Designing a minibinder against a DinB-like protein

How can a small helical protein cover a surface where aromatic rings lie among histidines and acidic side chains? Burying the rings is generally favorable, but polar groups that lose their water need new partners. This is the problem posed by a site formed from helices and loops on a DinB-like domain-containing protein from a Chloroflexota bacterium.

Target sequence: MGADDFRARLSEARATLAATISKAEQQWVLGTEAKWGPRKIAEHVIADENYFANAVAAALQANGLEQQNIEAVEPQHALQLLEEMAVATDRIYGYIEDGDIDKLADIPAGQGFEQTIGGTVDFAVWHLMDHSKQISEYLNTK

Starting binder, 66 residues: QRDAARLSREELRELFASAEEEAKHLSPEGARRLYERMREVADGSKYPDEAELMLDLIRSEVPGVQ

Folding the sequences together gives this model.
């Protein structure tokens, strides 16, 4: 599995998140600091796309993205921000070559993700899918 | 008693890695309480985005926590 597959894997995971966000309008503003609702979950996962791409950029010794404030007052706004983040981060992921996959990356250890460029992408894909489940479970509670 | 805002990035990572391993060996109730304590650490840390990411890793070990 080569570096060219990374953006496709991320795109598929982002599409899953987008579909979930699209269902969240009536519950968007719900939640607390102790138990996040759909808006806060979406803002968190979209912001972390910036984090993962910058970990890859640093490992490639390339320029990263400016940190952005993610405020998604409604689901359609979150969908727009997710698309903008996808365009921005895919530029960085497009620099990855097969020889870069095993380069060390400065990410937290855990869940068996290797601390490499490849492991960072695996983590980012998992993170999108995990929070998609989190939002879906929130939408299914009473 | 050490304030979470005083933890270095490396100290924070070590604390969260230890908590993730511990959660695997606790009862569901014990793991839930550990998750709640680590949420307080994450909320108090000066690396909030990274701490939330490490908290996501712990959450996956704890059945029934969202």
């Amino acid at each position: 599995m080569g570096a060219d597959d990374f953006r496709a894997r991320l795109s598929e995971a982002r599409a899953t998140l987008a579909a979930t966000i699209s269902k969240a309008e009536q519950q968007w503003v719900l939640g607390t600091e102790a138990k996040w609702g759909p808006r806060k979950i979406a803002e968190h996962v979209i912001a972390d796309e910036n984090y993962f791409a910058n970990a890859v950029a640093a490992a490639l010794q390339a320029n990263g993205l400016e940190q952005q404030n993610i405020e998604a007052v409604e689901p359609q706004h979150a969908l727009q921000l997710l698309e903008e983040m996808a365009v921005a981060t895919d530029r960085i992921y497009g620099y990855i070559e097969d020889g870069d996959i095993d380069k060390l990356a400065d990410i937290p250890a855990g869940q068996g993700f290797e601390q490499t460029i490849g492991g960072t992408v695996d983590f980012a894909v998992w993170h999108l899918m995990d929070h998609s489940k989190q939002i879906s479970e929130y939408l299914n509670t009473k | 008693q050490r304030d979470a805002a005083r933890l270095s990035r490396e100290e924070l990572r070590e604390l969260f890695a230890s908590a993730e391993e511990e959660a695997k060996h606790l009862s569901p109730e014990g793991a839930r309480r550990l998750y709640e304590r680590m949420r307080e650490v994450a909320d108090g840390s000066k690396y909030p985005d990274e701490a939330e990411l490490m908290l996501d890793l712990i959450r996956s070990e704890v059945p029934g926590v969202q």

All structures and binding effects here are inferred by computation, not observed in experiments. Each mutant carries substitutions in the binder and is compared with the parent sequence, meaning the best design so far.

1. Q: Binder R59 forms a salt bridge with target D130. What does R59N do? A: It is expected to reduce affinity, and the parent sequence stays. No reliable binding geometry emerges, perhaps because short, neutral asparagine cannot replace the charge pairing.

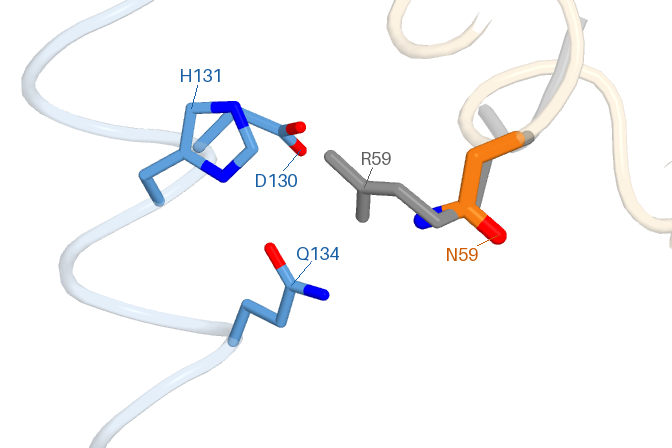
R59N is shown with the old side chain in gray, the new one in orange, and target D130, H131 and Q134 in blue. Dashes in these pictures mark polar contacts in a single prediction; the description keeps to bonds found in a majority of the models.

2. Q: Binder A5, in helix 1, has no lasting contact with the target. What follows from A5S? A: Predicted affinity is about the same, and alanine stays. Serine also finds no partner, which probably explains the indifference.

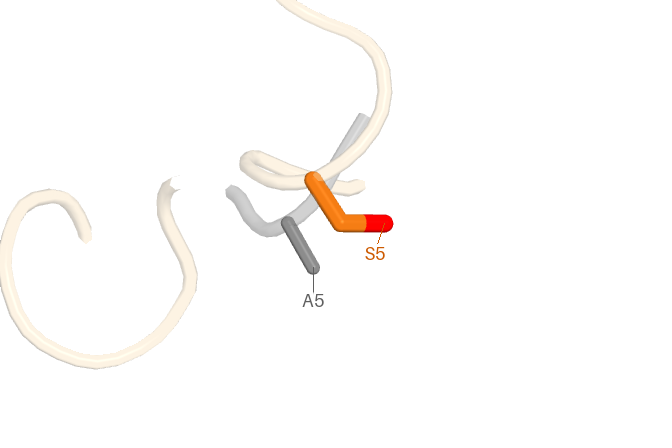
A5S is shown with no target residue close enough to draw.

3. Q: In binder helix 4, D49 grazes target D48 and Q67, while L53 rests against target Y51, F52, P108, F123 and H127. How do D49Q and L53I fare? A: The pair is expected to enhance affinity greatly, and this mutant becomes the parent sequence. Q49 hydrogen-bonds to target D48 and, like binder E50, lies against target Y51. I53 fits against target D48, Y51, F52 and F123. Replacing an acid near another acid with a hydrogen-bond donor plausibly helps, but neither substitution is tested alone.

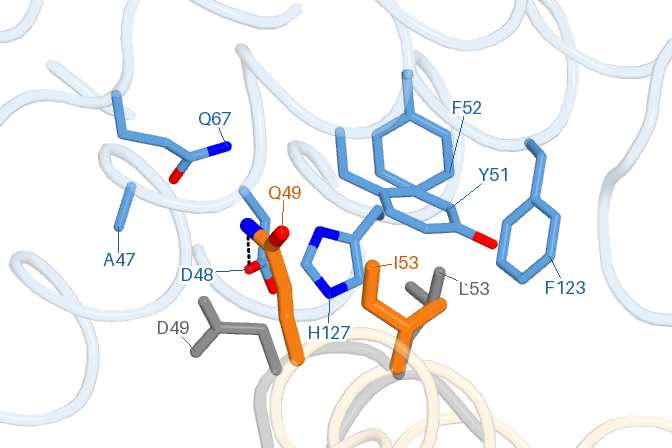
D49Q and L53I appear with target D48, Y51, F52 and F123.

4. Q: Binder E20, in helix 2, touches target Q111 and hydrogen-bonds to its backbone. What happens with E20F? A: It is expected to enhance affinity and is carried forward. F20 leans on Q111 without the hydrogen bond. Binder A17 and M54 gain contacts with target G110 and Q111, respectively, and binder R39 bonds to the backbone of target A34. The benefit may come from a better overall fit.

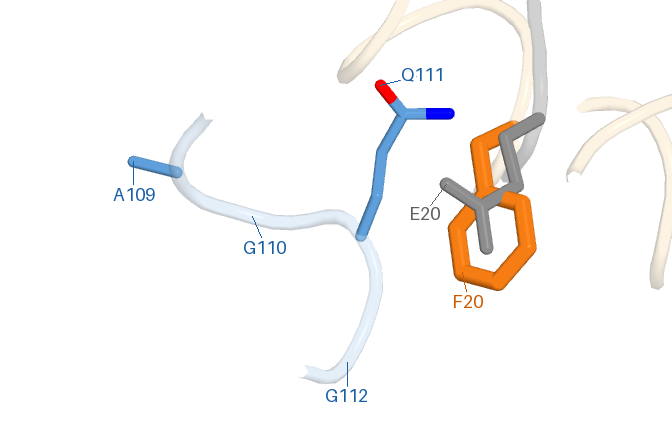
E20F sits beside target G110, Q111 and G112.

5. Q: Binder G64, late in helix 4, has no regular target partner. Does G64E matter? A: Affinity is expected to hold roughly level, so glycine remains. The glutamate seems to lie outside the interface too.

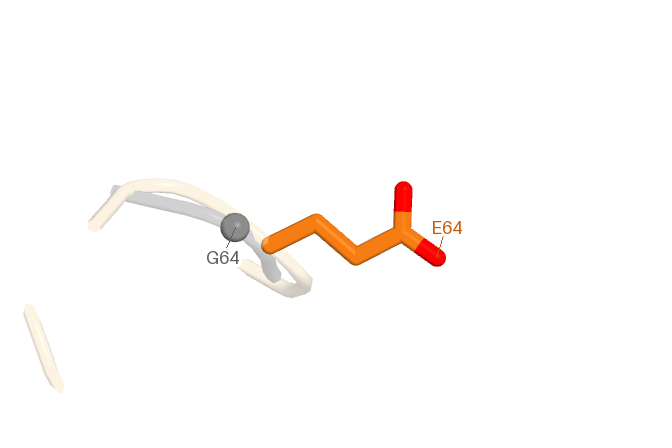
G64E is drawn without nearby target residues.

6. Q: Binder A17 touches target G110, and binder I53 meets target D48, Y51, F52 and F123. What comes of A17V with I53Y? A: This mutant is expected to reduce affinity sharply and is set aside. It cannot be placed reliably on the target. Both side chains grow, so crowding at either position is possible.

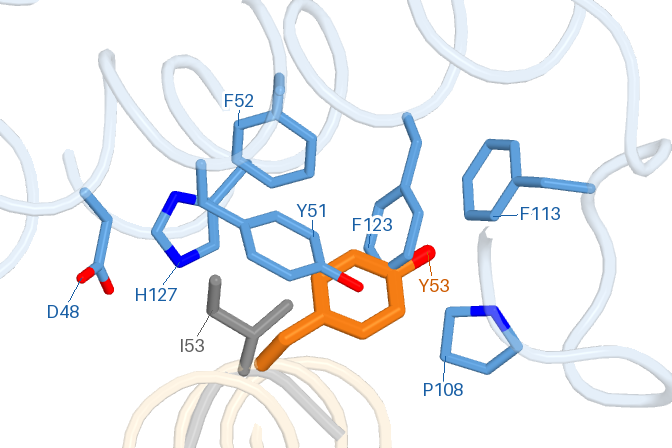
I53Y is overlaid on the parent pose among target D48, Y51, F52 and F123.

7. Q: Binder F16 brushes target Q111. Binder Q49 bonds to target D48 and N50 and touches Y51, while binder L57 contacts target Q111, F113, F123 and W126. What do F16Y, Q49W and L57G do? A: Together they are expected to reduce affinity greatly, and none is kept. Y16 still brushes Q111, and W49 bonds to D48 while contacting target A47, Y51 and Q67. G57 hardly reaches the target, and binder R39, E50 and D56 lose contacts. Glycine may loosen the helix, though the blame cannot be apportioned.

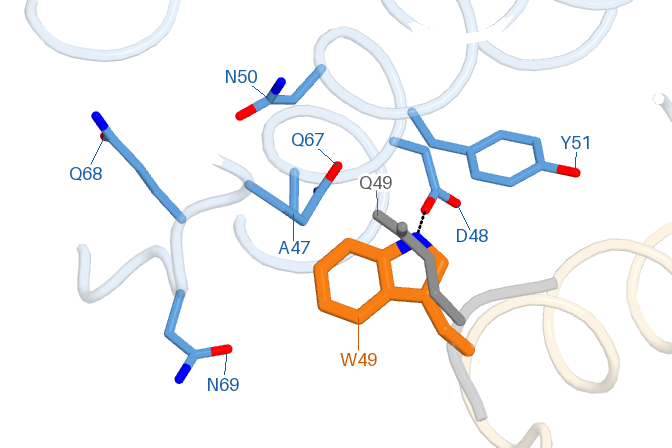
Q49W appears with target A47, D48, Y51 and Q67.

8. Q: Binder F16, A17 and L57 lie near target G110 or Q111, with L57 also meeting aromatic rings. How do F16R, A17R and L57Y fare? A: They are expected to reduce affinity steeply and are dropped. No dependable complex is modelled, so excess bulk or charge beside the target loop is only a guess.

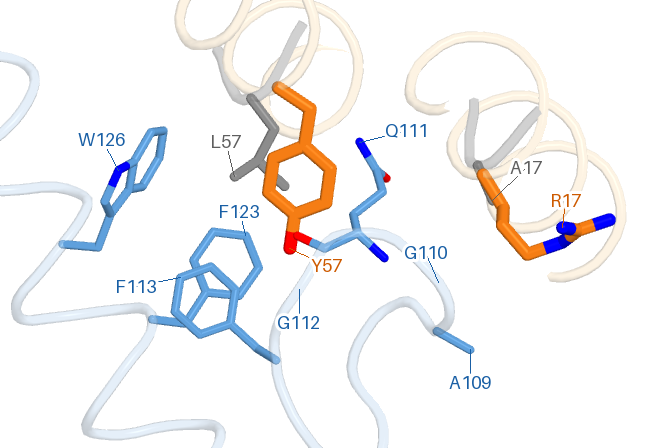
L57Y and A17R are overlaid on the parent pose near target G110, Q111, F113 and W126.

9. Q: Binder Q49 bonds to target D48 and N50, while binder R59 pairs with target D130 and touches Q134. What about Q49L with R59T? A: The parent sequence stays, as the pair is expected to reduce affinity greatly. L49 contacts only target Q67, T59 has no stable partner, and binder R13 and A17 lose loop contacts. Binder Q66 gains a hydrogen bond to target Q134, which apparently cannot offset the lost polar interactions.

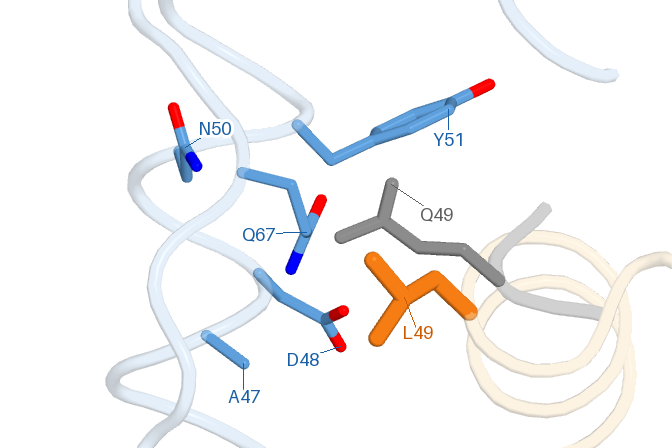
Q49L is shown with target D48, N50, Y51 and Q67.

10. Q: Binder E52 rests against target H44. What does E52F change? A: Little change in affinity is expected, and the mutant is not adopted. The ring contacts target W36 instead, possibly an even trade.

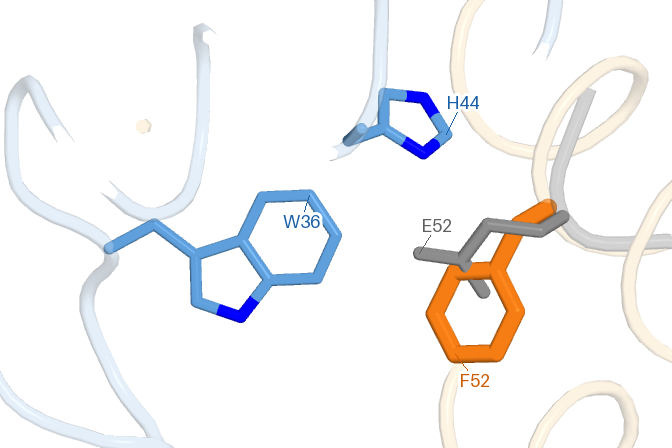
E52F appears beside target W36 and H44.

11. Q: Binder R6, in helix 1, makes no persistent target contact. What is the effect of R6K? A: Predicted affinity barely moves, and arginine stays. Lysine keeps the charge and is likewise unengaged, a likely reason. Binder A17 shifts from target G110 to Q111.

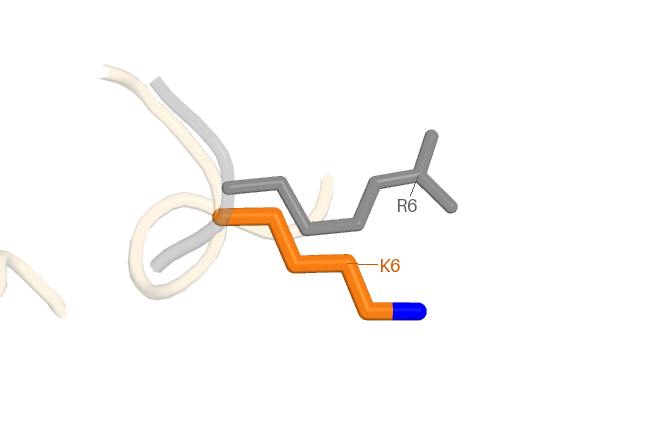
R6K is shown with no target residue in range.

12. Q: Binder R13, in helix 2, forms a salt bridge with target D106, bonds to the backbone of D106 and I107, and lies along the loop through P108. How does R13I fare? A: It is expected to reduce affinity severely and is discarded. No convincing bound arrangement appears, probably because isoleucine offers neither charge nor side-chain hydrogen bonds.

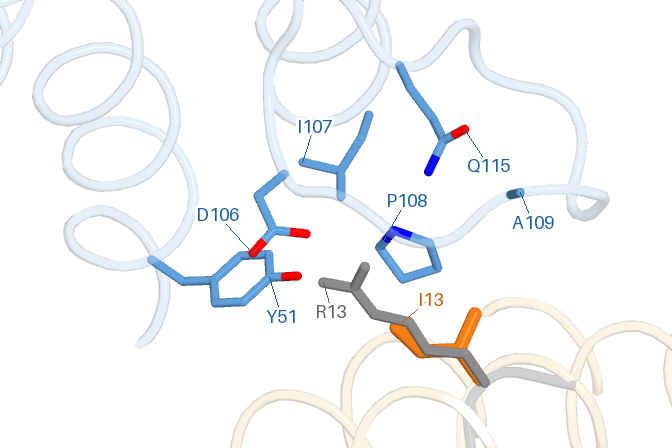
R13I is overlaid on the parent pose beside target D106, I107 and P108.

13. Q: Binder E52 touches target H44, binder L57 meets target Q111, F113, F123 and W126, and binder P63 has no settled partner. What results from E52F, L57P and P63D? A: The combination is expected to enhance affinity and becomes the parent sequence. Binder F52 meets target W36, P57 retains only target Q111 and W126, and D63 sits near the like-charged target E137. Binder S60 gains a hydrogen bond to target D130. These contacts do not readily explain the gain, especially as proline usually strains a helix. E52F alone is neutral, so the other substitutions or the combination may be responsible.

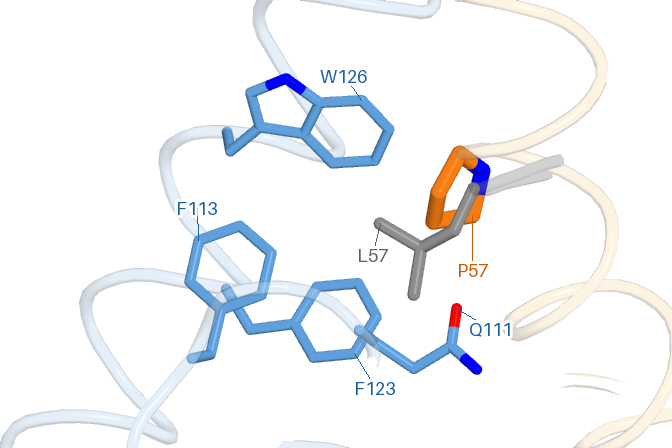
L57P appears with target Q111, F113, F123 and W126.

14. Q: Binder F16 only skims target Q111. What does F16V do? A: It is expected to reduce affinity, so phenylalanine remains. V16 has no lasting target contact, and binder R13, F20 and Q49 lose interactions with target I107, Q111 and N50, respectively. The larger ring may help position its neighbors.

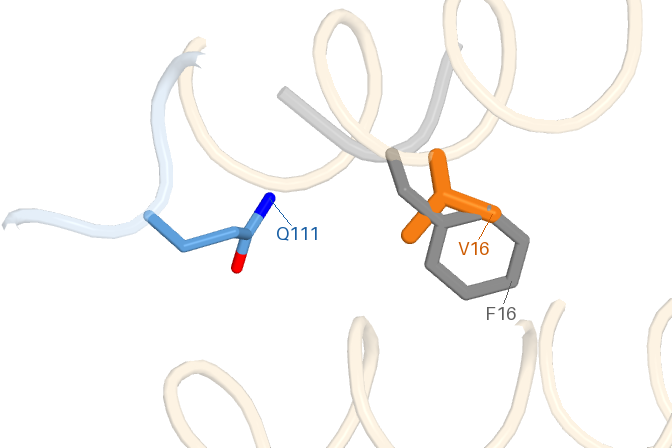
F16V is shown near target Q111.

15. Q: Binder R13 pairs with target D106, binder E50 bonds to target Y51, and binder D56 bonds to target H44, H127 and H131 despite nearby acids. What follows from R13Q, E50A and D56F? A: This mutant is expected to reduce affinity greatly and is left behind. Its placement is uncertain. Lost polar bonds or a ring crowding the histidines could be responsible, but the effects are not separated.

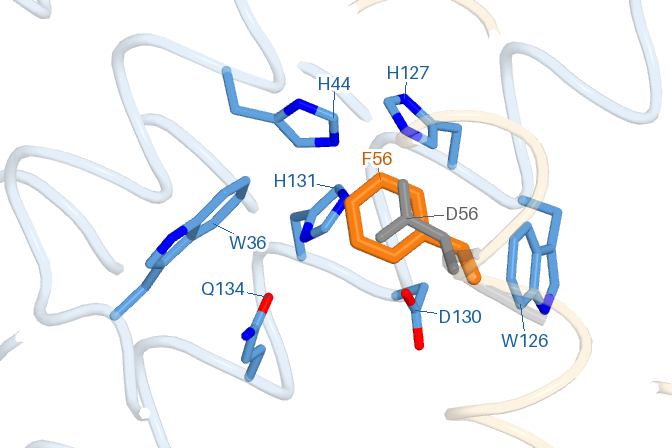
D56F is overlaid on the parent pose among target H44, H127 and H131.

16. Q: Binder R39, in helix 3, touches target A34 and bonds to its backbone. How does R39K compare? A: Affinity is expected to stay similar, and arginine is retained. Lysine bonds to the backbone of target E33 and A34, suggesting that either donor serves, although binder Q49 loses contact with target N50 and Y51.

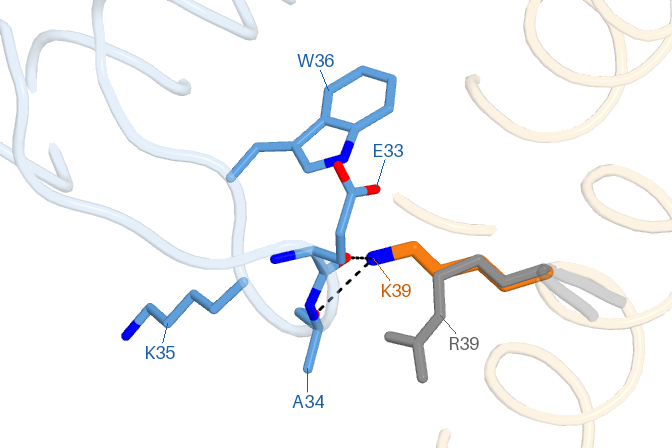
R39K sits beside target E33, A34 and W36.

17. Q: Binder I53 nestles against target D48, Y51, F52 and F123. What happens with I53S? A: Serine is expected to reduce affinity sharply and is not kept. No trustworthy pose results. A small polar group probably leaves this aromatic pocket poorly filled.

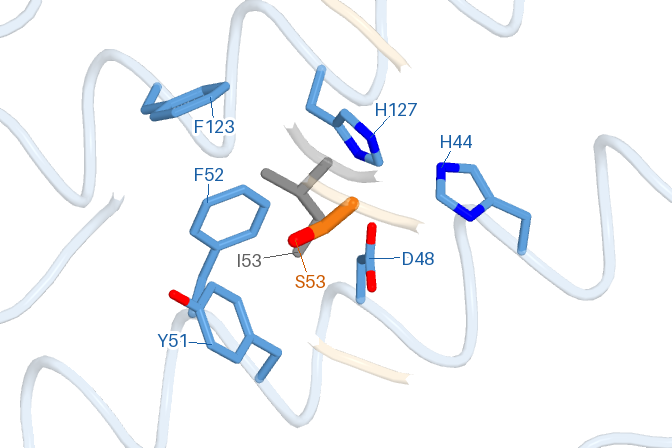
I53S appears among target D48, Y51, F52 and F123.

18. Q: Binder D63 lies near target E137, another acid. What does D63Y bring? A: Predicted affinity is essentially unchanged, so aspartate stays. Y63 has no consistent partner. Any relief of repulsion may be offset as binder D43 approaches target E33, and binder Q49 and S60 lose contact with target Y51 and D130, respectively.

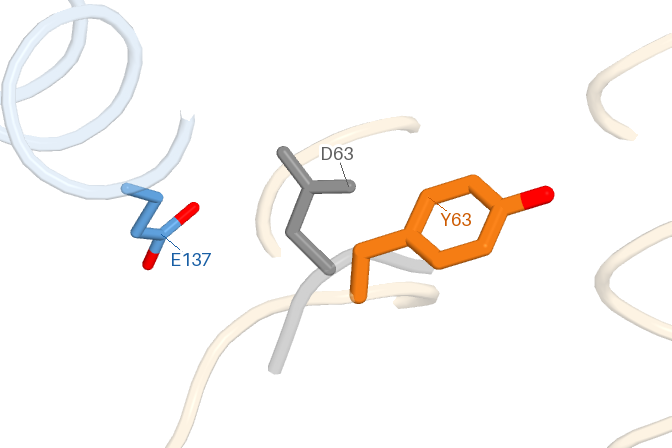
D63Y is shown beside target E137.

19. Q: Binder I53 occupies the pocket formed by target D48, Y51, F52 and F123. What does I53Y do alone? A: It is expected to reduce affinity greatly, and isoleucine stays. The model finds no reliable placement, suggesting that tyrosine is too bulky. This substitution could by itself account for mutant 6, leaving the effect of A17V unknown.

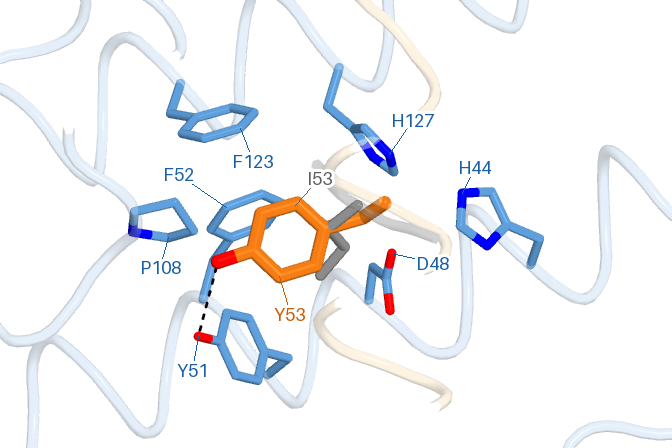
I53Y appears with target Y51, F52, F123 and H127.

The best design is mutant 13, which carries E20F, D49Q, E52F, L53I, L57P and P63D. Together these are expected to enhance affinity greatly over the start, and the interface is modelled with confidence.

Final sequence: QRDAARLSREELRELFASAFEEAKHLSPEGARRLYERMREVADGSKYPQEAFIMLDPIRSEVDGVQ

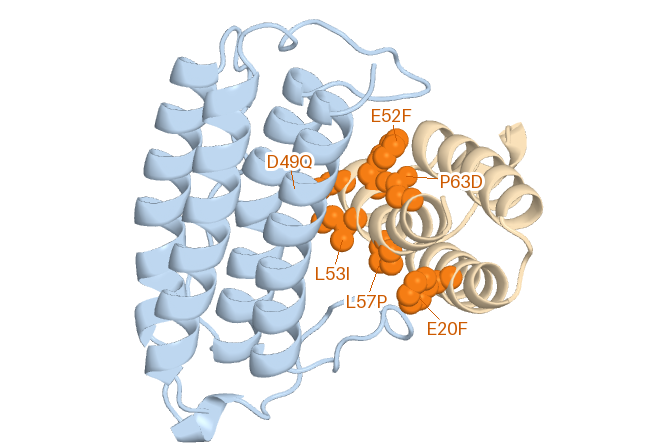
The final complex shows the target in pale blue and the binder in pale orange, with side chains that differ from the start as orange spheres.

The predictions favor an interface carried by binder helix 4. Position 53 suits a medium-sized aliphatic side chain facing target Y51, F52 and F123. Around it, the favored designs supply polar partners: a neutral amide at 49 for target D48, glutamate at 50 for target Y51, aspartate at 56 for the target histidines, and arginine at 59 for target D130. The evidence for 49, 50 and 56 comes only from combined substitutions. In binder helix 2, the predictions favor arginine at 13 for target D106 and phenylalanines at 16 and 20 near target Q111.

Binder positions 5, 6, 39, 52, 63 and 64 tolerate the alternatives tried, and 57 accepts leucine or, in combination, proline. The predictions argue against serine or tyrosine at 53, shrinking 16 to valine, and giving up the arginine at 13 or 59.